An exposed strand edge poses a mixed chemical problem: its backbone needs hydrogen-bond partners, while the side chains along it call for nonpolar, polar or charged neighbours. The site considered here, on a DUF982 domain-containing protein from Xanthobacter, combined short strands and loops with adjoining helices and displayed all of these kinds of side chain. Variants of an antibody Fv were compared against it. All structures and changes in binding described here were computed, and none was measured.

Target sequence: MARHWQTPLSRQIWLPDGSTLSTLADCGRVLLRRFAAGQGGAELDAAFQALIGAAEACRPEDVAFAERKVRLFFRTRALL

Starting Fv: VH: QVQLQESGPGLVKPSETLSLTCTVSGFSVSDAEVHWVRQAPGKGLEWLGVIDGDGDTYYNTPFTSRLTISVDTSKNQFSLKLSSVTAADTAVYYCARQHIDEDDHWGQGTLVTVSS VL: EIVLTQSPDFQSVTPKEKVTITCRASQSVGSKLHWYQQKPDQSPKLLIKHATNLASGIPSRFSGSGSGTDFTLTINSLEAEDAATYYCQQTDEAPLTFGQGTKLEIK

This is the structural model for those sequences.
Amino acid sequence: MARHWQTPLSRQIWLPDGSTLSTLADCGRVLLRRFAAGQGGAELDAAFQALIGAAEACRPEDVAFAERKVRLFFRTRALL
Amino acid sequence: QVQLQESGPGLVKPSETLSLTCTVSGFSVSDAEVHWVRQAPGKGLEWLGVIDGDGDTYYNTPFTSRLTISVDTSKNQFSLKLSSVTAADTAVYYCARQHIDEDDHWGQGTLVTVSS
Amino acid sequence: EIVLTQSPDFQSVTPKEKVTITCRASQSVGSKLHWYQQKPDQSPKLLIKHATNLASGIPSRFSGSGSGTDFTLTINSLEAEDAATYYCQQTDEAPLTFGQGTKLEIK
């Protein structure tokens, strides 16, 4: 099953450093680049699984779920 | 369907605060990004800042000490305040809803002249 | 901040000709580069979103290409109504920035 990583978010996530996240891929890229294994814990794992699920299913509710998980993770790191 | 309209005084005295309102319809303010952009007469477009769906703001660097963007969800209104204005702040001011996947929507713009 | 440099600043063109406007970013913006048309006394109008995607209602003579740092807006077979100023905008990183504009006139 194809993964549609360029699927847009419902609205952008604006990080404090000015970066904008507008697709599922942008979210995945930031998580991979900025958080080493072991620094993310269960919230990071949940965010990745939600992104993968949304990229496979491409349903609005899956995208919204992934957005909530990504935002929750960033809040726990005081980035939102 | 989606509509934005700027309003405010057309003339502001130097050193005072420029205050504008953007009234919107056709979308939920909690799900939106609304941007403010200005254009001095005969000049290019200048991005001022944005308020996102969570109410967080980002301002263009020269304006961080003078600019406030806010939202009143009960009135479907976004506001811009720019303090300590000078003649350099004379411009047409636009509010715009930009969307990742859908087309943009822009207000008609409102001219603000800073003059004594 | 990401600087967008458009070329040319001004161009006078005969109807039916092909027009090319370029936008160069000071660092990669991926595909988060958009093109706007602005006619006198009007709000900017989105032409191209995400470098290549034609906005709704825009004639097919408009097209966009490029990624990273180098982008092009092309108008095939220019029409008189295309006389306007064209701006590129990047949305990859705040502060969001516009190019300086390209004024297009019809001979």
């Amino acid at each position: 099953m194809a993964r549609h990583w360029q699927t847009p978010l419902s609205r952008q996530i604006w990080l404090p450093d000015g970066s904008t996240l507008s697709t599922l891929a942008d979210c995945g890229r930031v998580l991979l680049r900025r958080f080493a294994a072991g620094q993310g814990g269960a919230e990071l794992d949940a965010a990745f699984q939600a992104l993968i699920g949304a990229a496979e299913a491409c349903r609005p509710e899956d995208v919204a779920f992934a957005e909530r998980k990504v935002r929750l993770f960033f809040r726990t790191r005081a980035l939102l | 369907q989606v509509q934005l309209q700027e309003s405010g005084p057309g003339l502001v005295k130097p050193s005072e605060t420029l205050s504008l309102t953007c009234t919107v319809s056709g979308f939920s303010v909690s799900d939106a990004e609304v941007h403010w952009v200005r254009q001095a007469p005969g000049k290019g477009l200048e991005w001022l800042g944005v308020i996102d769906g969570d109410g967080d703001t980002y301002y263009n660097t020269p304006f961080t000490s003078r600019l406030t963007i806010s939202v009143d969800t009960s009135k479907n209104q976004f506001s811009l305040k720019l303090s300590s204005v000078t003649a350099a702040d004379t411009a047409v001011y636009y509010c715009a809803r930009q969307h990742i996947d859908e087309d943009d929507h822009w207000g008609q713009g409102t001219l603000v002249t800073v003059s004594s | 901040e990401i600087v967008l440099t458009q070329s040319p600043d001004f161009q006078s063109v005969t109807p039916k000709e092909k027009v090319t406007i370029t936008c160069r970013a000071s660092q990669s913006v991926g595909s988060k580069l958009h093109w706007y048309q602005q006619k006198p006394d009007q709000s900017p109008k989105l032409l191209i979103k995400h470098a290549t995607n034609l906005a709704s209602g825009i004639p097919s003579r408009f097209s966009g290409s490029g990624s990273g740092t180098d982008f092009t807006l092309t108008i095939n077979s220019l029409e008189a109504e295309d006389a306007a100023t064209y701006y590129c905008q990047q949305t990859d990183e705040a502060p969001l920035t516009f190019g300086q504009g390209t004024k297009l006139e019809i001979k």

Binder residues are labelled VH or VL and numbered sequentially along each chain, without an antibody numbering scheme. Each trial was made on, and compared with, the best design so far, called the reference.

## Trial 1: VH D52N

VH D52N, in CDR-H2, was predicted to bind more weakly than the starting design and was not kept. The aspartate had no persistent contact with the target, and the asparagine could not be placed reliably, so the contacts did not explain the loss.

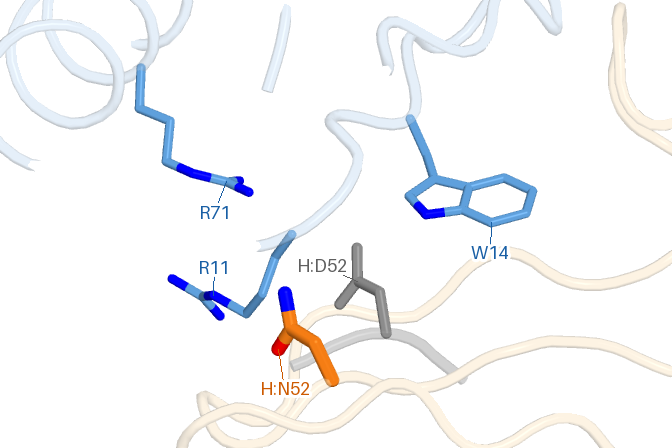
VH D52N is shown with target R11, W14 and R71, with the old side chain in gray, the new one in orange and target residues in blue. Here and below, any dashes link polar atoms that lie close in one sampled model; the discussion ignores those that don't recur across predictions.

## Trial 2: VH Y58F

The CDR-H2 mutation VH Y58F was predicted to be neutral, and the reference stood. Tyrosine lay against target P16, and phenylalanine kept that contact while also reaching target G18. The hydroxyl therefore appeared dispensable in this background.

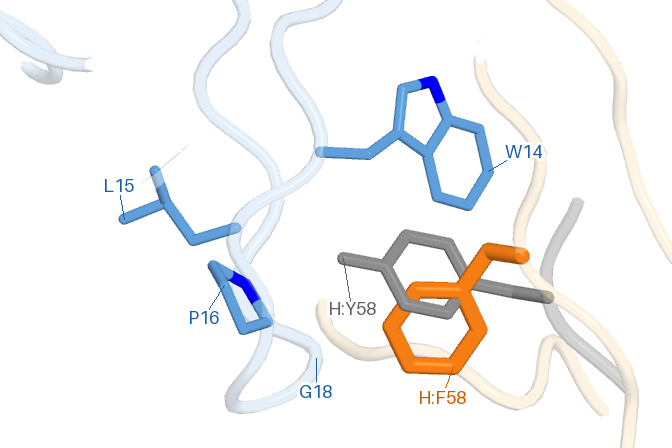
VH Y58F is shown with target W14, L15, P16 and G18.

## Trial 3: VH I100E

Predicted affinity fell with VH I100E in CDR-H3, so isoleucine was retained. It had nestled among target L9, R11, Q12 and S22, whereas the position of the glutamate was uncertain. A carboxylate is costly to remove from water, and it probably could not replace this nonpolar packing, even near an arginine.

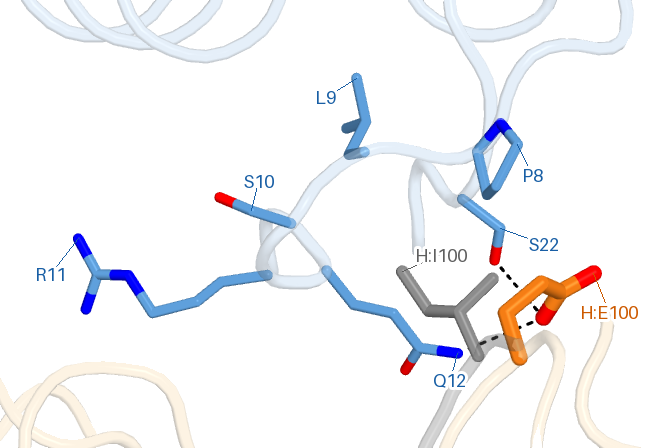
VH I100E is shown with target L9, R11, Q12, S22 and their neighbours.

## Trial 4: VH D101R

VH D101R, also in CDR-H3, was predicted to bind more tightly and became the reference. Aspartate had only rested against target P8, while arginine also donated a hydrogen bond to that residue's backbone. A long side chain able to reach a backbone carbonyl plausibly explained the gain, although VH Y58 lost its contact with target P16.

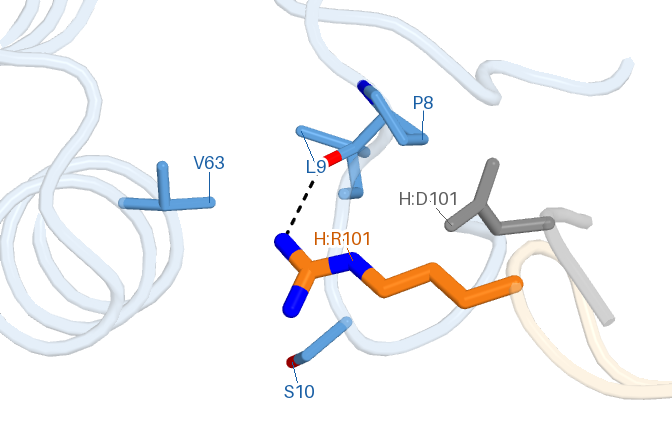
VH D101R is shown with target P8, L9, S10 and V63.

## Trial 5: VH G53K

VH G53K in CDR-H2 was predicted to be deleterious and was discarded. Glycine had only grazed target R11, and lysine brought a positive charge close to that arginine. Repulsion between the like charges was the likely cause.

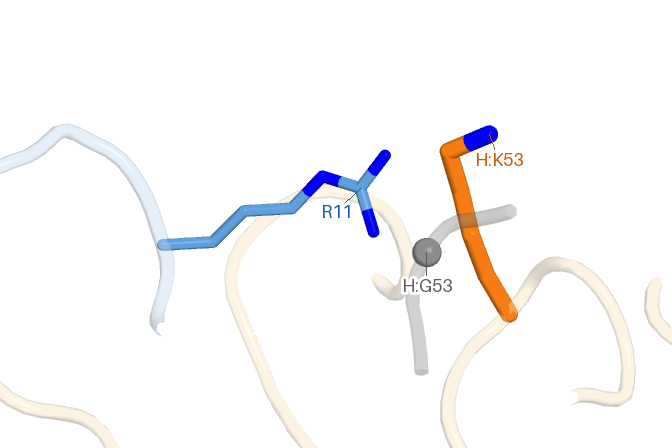
VH G53K is shown with target R11.

## Trial 6: VL T91A

With VL T91A in CDR-L3, predicted affinity was essentially unchanged, and threonine stayed. Either residue formed a hydrogen bond to target T20 through its own backbone, which probably explained why the side chain could be trimmed.

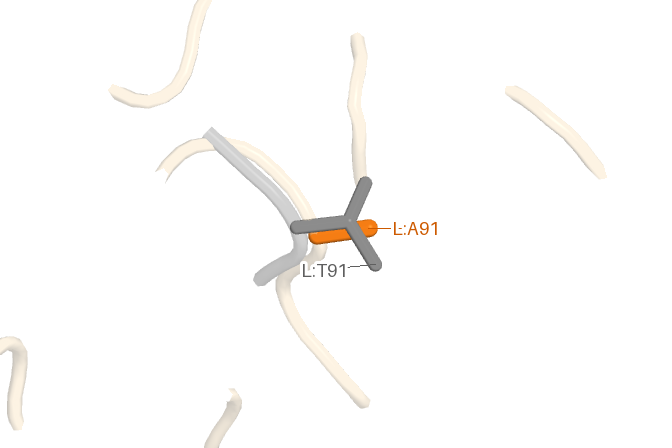
VL T91A is shown with no target residue near enough to be drawn.

## Trial 7: VL G30Y

The CDR-L1 variant VL G30Y was expected to be a stronger binder and was carried forward. Glycine had made no lasting contact, whereas tyrosine lay against target R29 and formed hydrogen bonds to R29 and R33. Its flat ring and polar hydroxyl both suit arginine, and the added interface apparently outweighed the loss of a hydrogen bond between VH Y58 and the backbone of target W14.

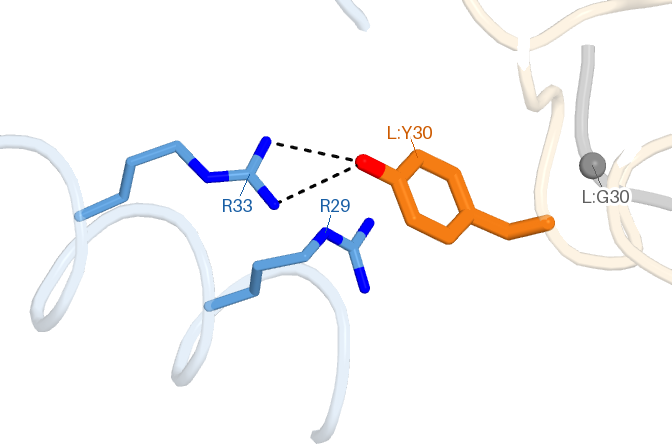
VL G30Y is shown with target R29 and R33.

## Trial 8: VL E93K

Predicted affinity rose with VL E93K in CDR-L3, which entered the reference. Glutamate and lysine both leaned on target S19. Elsewhere, VH E33 gained packing with target Q12, and VL Y30 lost its hydrogen bond to target R33. These shifts did not clearly explain the gain, though removing a negative charge near target D17 may have helped.

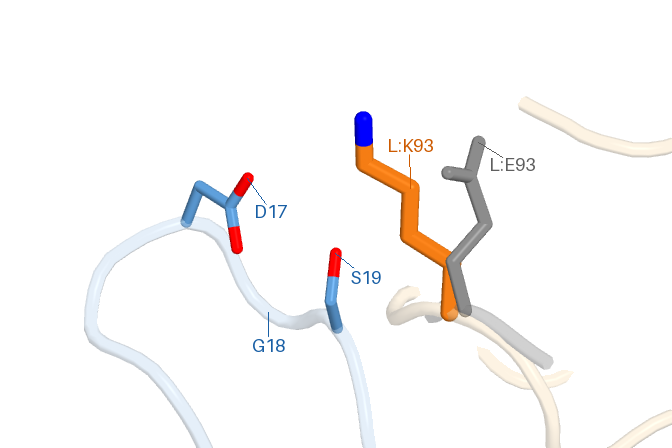
VL E93K is shown with target D17, G18 and S19.

## Trial 9: VH D52W

VH D52W was predicted to bind worse and was set aside. Aspartate had only brushed target W14, whereas the new tryptophan packed against it, as did framework residue VH W47. However, VH E33 lost its hydrogen bonds to target Q12 and W14, along with its packing against Q12. The large ring may have displaced this polar arrangement. Bulk could not account for the earlier asparagine result, so the aspartate may also have had an indirect role of its own.

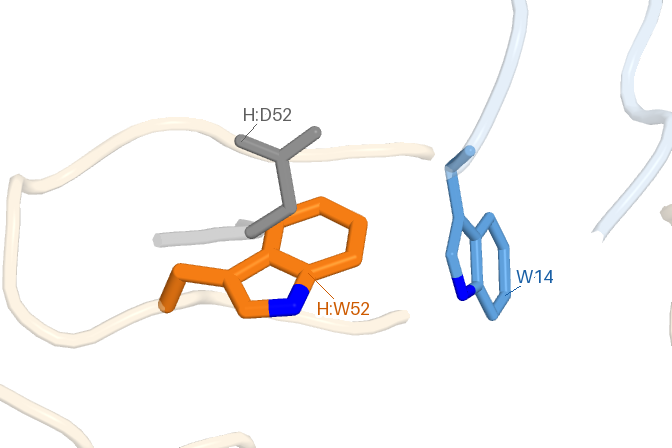
VH D52W is shown with target W14.

## Trial 10: VH E33I/VL A94L

The variant VH E33I/VL A94L was expected to be a much weaker binder, and neither mutation was kept. In CDR-H1, isoleucine touched target R11, Q12 and W14 but could not make the glutamate's hydrogen bonds to Q12 and W14. In CDR-L3, leucine preserved the alanine's backbone hydrogen bond and packing with target G18, and also reached W14 and T20.

Elsewhere, the backbone of VH S30 gained a hydrogen bond to target R11, while VH R101 lost its bond to the backbone of target P8. Packing was also lost between VH Y58 and target W14, and between VL K93 and target S19. Added nonpolar contact seemed a poor exchange for these losses, but the trial did not separate the two mutations.

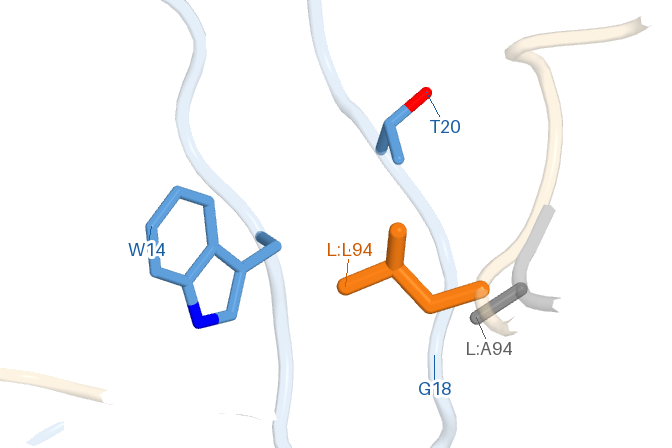
VL A94L is shown with target W14, G18 and T20.

## Trial 11: VH Y58L

Predicted affinity fell sharply with VH Y58L, which was rejected. In this reference, tyrosine formed hydrogen bonds to the backbone of target W14 and L15 and lay against W14 and G18. Leucine kept only the packing with W14, and VH I100 lost contact with target S22. Since phenylalanine had been tolerated, the missing aromatic ring was a likelier cause than the missing hydroxyl.

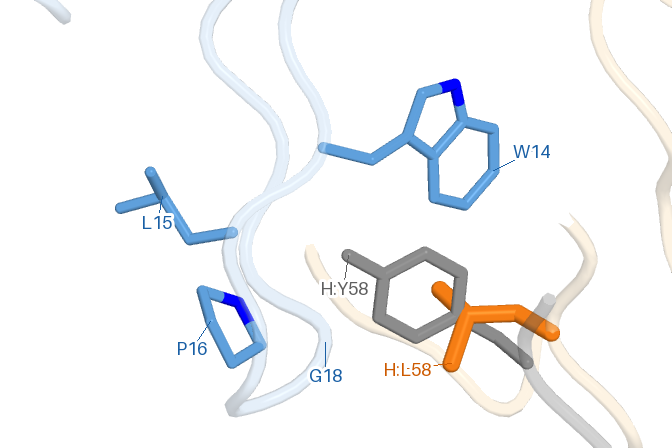
VH Y58L is shown with target W14, L15, P16 and G18.

## Trial 12: VH Y58L/I100V

VH Y58L/I100V was predicted to bind more weakly, leaving the reference in place. Leucine again touched only target W14, and valine retained the isoleucine's contacts with target Q12 and S22 but not those with L9 and R11. The predicted loss was smaller than for VH Y58L alone, a difference that the reduced packing did not explain. Valine was not tested by itself.

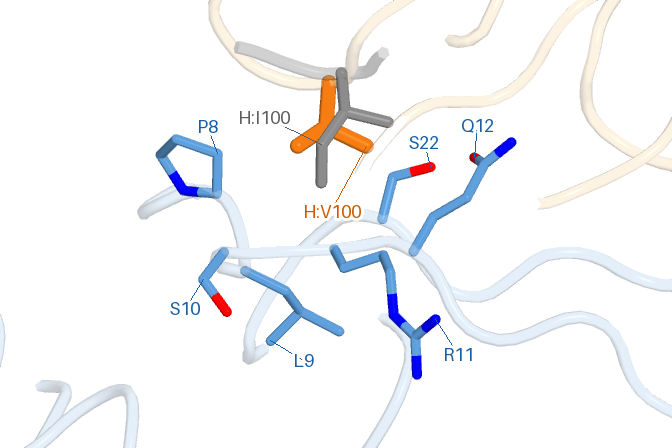
VH I100V is shown with target L9, R11, Q12, S22 and their neighbours.

## Trial 13: VL D92M

VL D92M in CDR-L3 was predicted to bind about as well as the reference and was not adopted. Aspartate and methionine made the same hydrogen bonds from their backbone to target T20. As at VL position 91, the main chain seemed to matter more than the side chain.

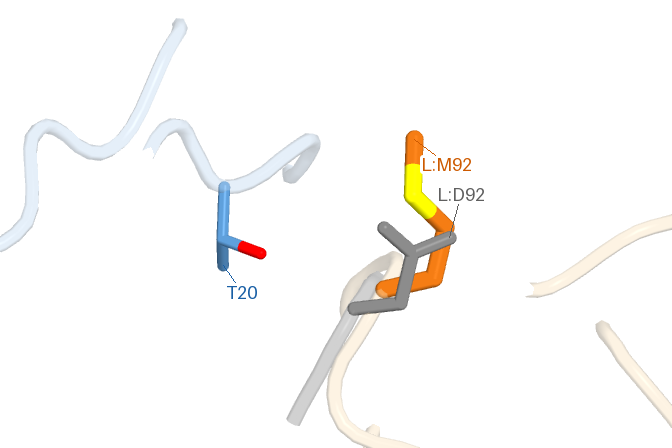
VL D92M is shown with target T20.

## Trial 14: VL L96D

The CDR-L3 mutation VL L96D was predicted to be strongly deleterious and was dropped. Leucine had pressed against target W14, whereas aspartate made no sustained contact. VH Y58 also lost its packing with W14, and VH R101 lost a hydrogen bond to the backbone of target L9. A short, charged side chain probably disrupted the nonpolar surroundings of the tryptophan ring.

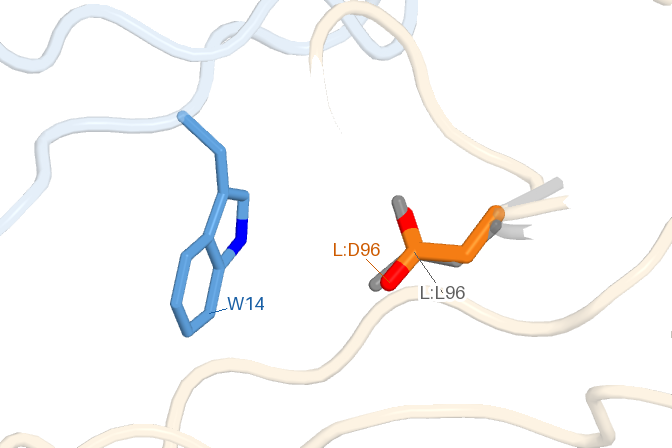
VL L96D is shown with target W14.

## Trial 15: VH G53E/Y58F

VH G53E/Y58F was predicted to bind better, and both mutations were carried forward. Where glycine had scarcely reached target R11, glutamate lay alongside it and formed a salt bridge. Phenylalanine gave up the tyrosine's hydrogen bonds to the target backbone but extended its packing from W14 and G18 to L15 and P16. VH E33 lost its packing with target Q12.

The salt bridge was a plausible source of the gain, given the predicted penalty for lysine at the same position and the earlier neutral result for VH Y58F. That result came from a different background, however, so neither mutation could be credited alone.

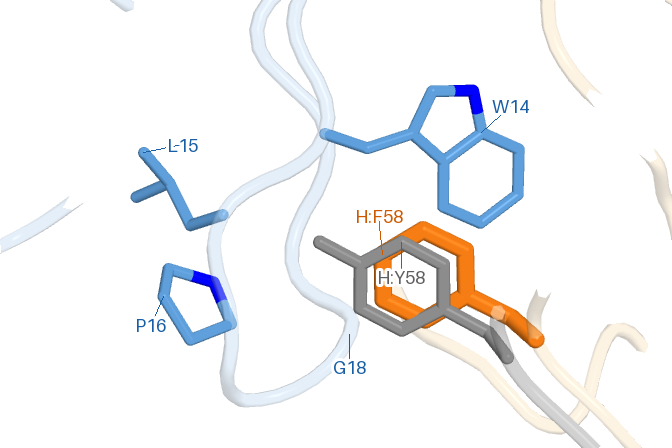
VH Y58F is shown with target W14, L15, P16 and G18.

## Trial 16: VH E33V

VH E33V was predicted to bind far more weakly, and glutamate was retained. It had formed hydrogen bonds to target Q12 and W14 and rested against W14, while valine made only glancing contact with that ring. New packing between VH H35 and target W14 apparently could not make up for the lost hydrogen bonds.

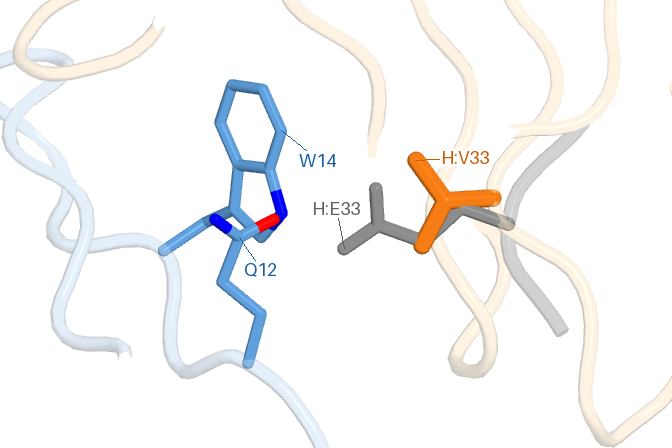
VH E33V is shown with target Q12 and W14.

## Trial 17: VL K93L

Predicted affinity held steady with VL K93L, so lysine remained. Leucine kept the contact with target S19 and added one with G18, while VL K32 gained a hydrogen bond to target T20. That an uncharged residue served about as well suggested that the gain in trial 8 owed more to removing glutamate than to adding a positive charge.

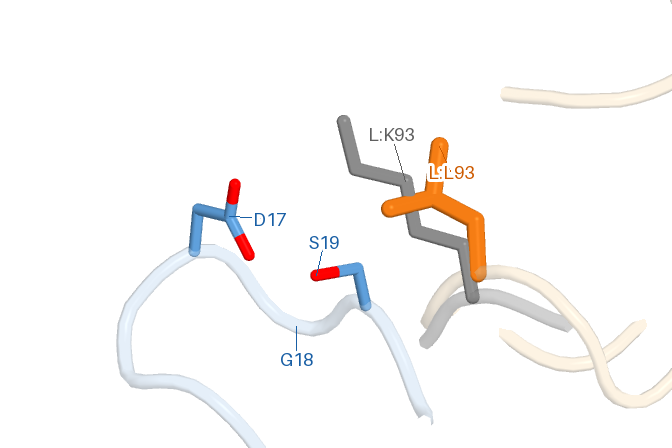
VL K93L is shown with target D17, G18 and S19.

## Trial 18: VH E33L

VH E33L was expected to be a far weaker binder and was not kept. Leucine preserved the packing with target W14 but lost the hydrogen bonds to Q12 and W14. VH H35 gained contact with target W14, and VH F58 lost contact with target L15. As with valine, the likeliest cause was the absence of a hydrogen-bond acceptor for the target's amide and indole groups.

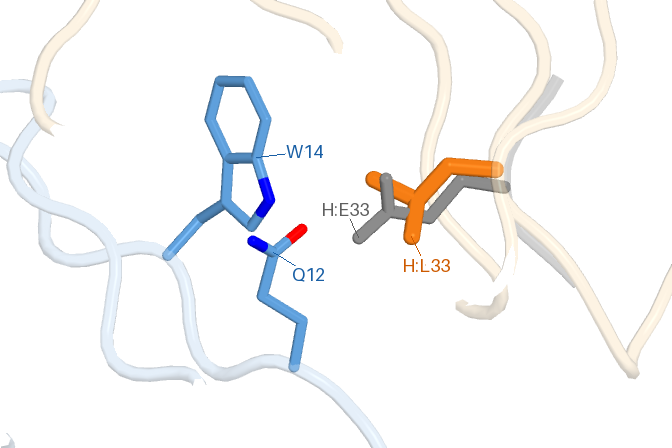
VH E33L is shown with target Q12 and W14.

## The final design and what the predictions favored

The best design overall was that of trial 15, carrying VH G53E/Y58F/D101R and VL G30Y/E93K. It was predicted to bind far more tightly than the starting Fv, and its interface was modelled with confidence.

Final Fv: VH: QVQLQESGPGLVKPSETLSLTCTVSGFSVSDAEVHWVRQAPGKGLEWLGVIDEDGDTFYNTPFTSRLTISVDTSKNQFSLKLSSVTAADTAVYYCARQHIREDDHWGQGTLVTVSS VL: EIVLTQSPDFQSVTPKEKVTITCRASQSVYSKLHWYQQKPDQSPKLLIKHATNLASGIPSRFSGSGSGTDFTLTINSLEAEDAATYYCQQTDKAPLTFGQGTKLEIK

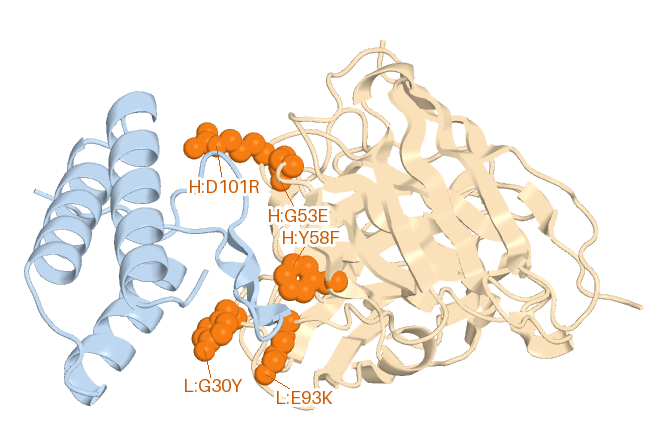
The final complex is shown with the target in pale blue, the binder in pale orange and the side chains that differ from the start as orange spheres.

The predictions favored a binder that met both chemical needs of target W14: a hydrogen-bond acceptor, supplied by VH E33 and shared with target Q12, and nonpolar surroundings, supplied by an aromatic ring at VH position 58 together with VL L96 and the untested VH V50. Around target R11, the preferred design placed acidic residues at VH positions 53 and 54 and a branched nonpolar side chain at VH position 100. Arginine at VH position 101, reaching the backbone of target P8 and L9, and tyrosine at VL position 30, lying against target R29, were each predicted to be beneficial.

VL positions 91, 92 and 94 held target T20 and G18 mainly through their backbone, and the first two tolerated the substitutions tried. VL position 93 was better served by lysine or leucine than by glutamate. The predictions argued against a positive charge beside target R11, a carboxylate at VH position 100, and asparagine or tryptophan in place of VH D52. They weighed most heavily against an aliphatic residue at VH position 33, leucine in place of the ring at VH position 58, and an acidic residue at VL position 96, all next to target W14.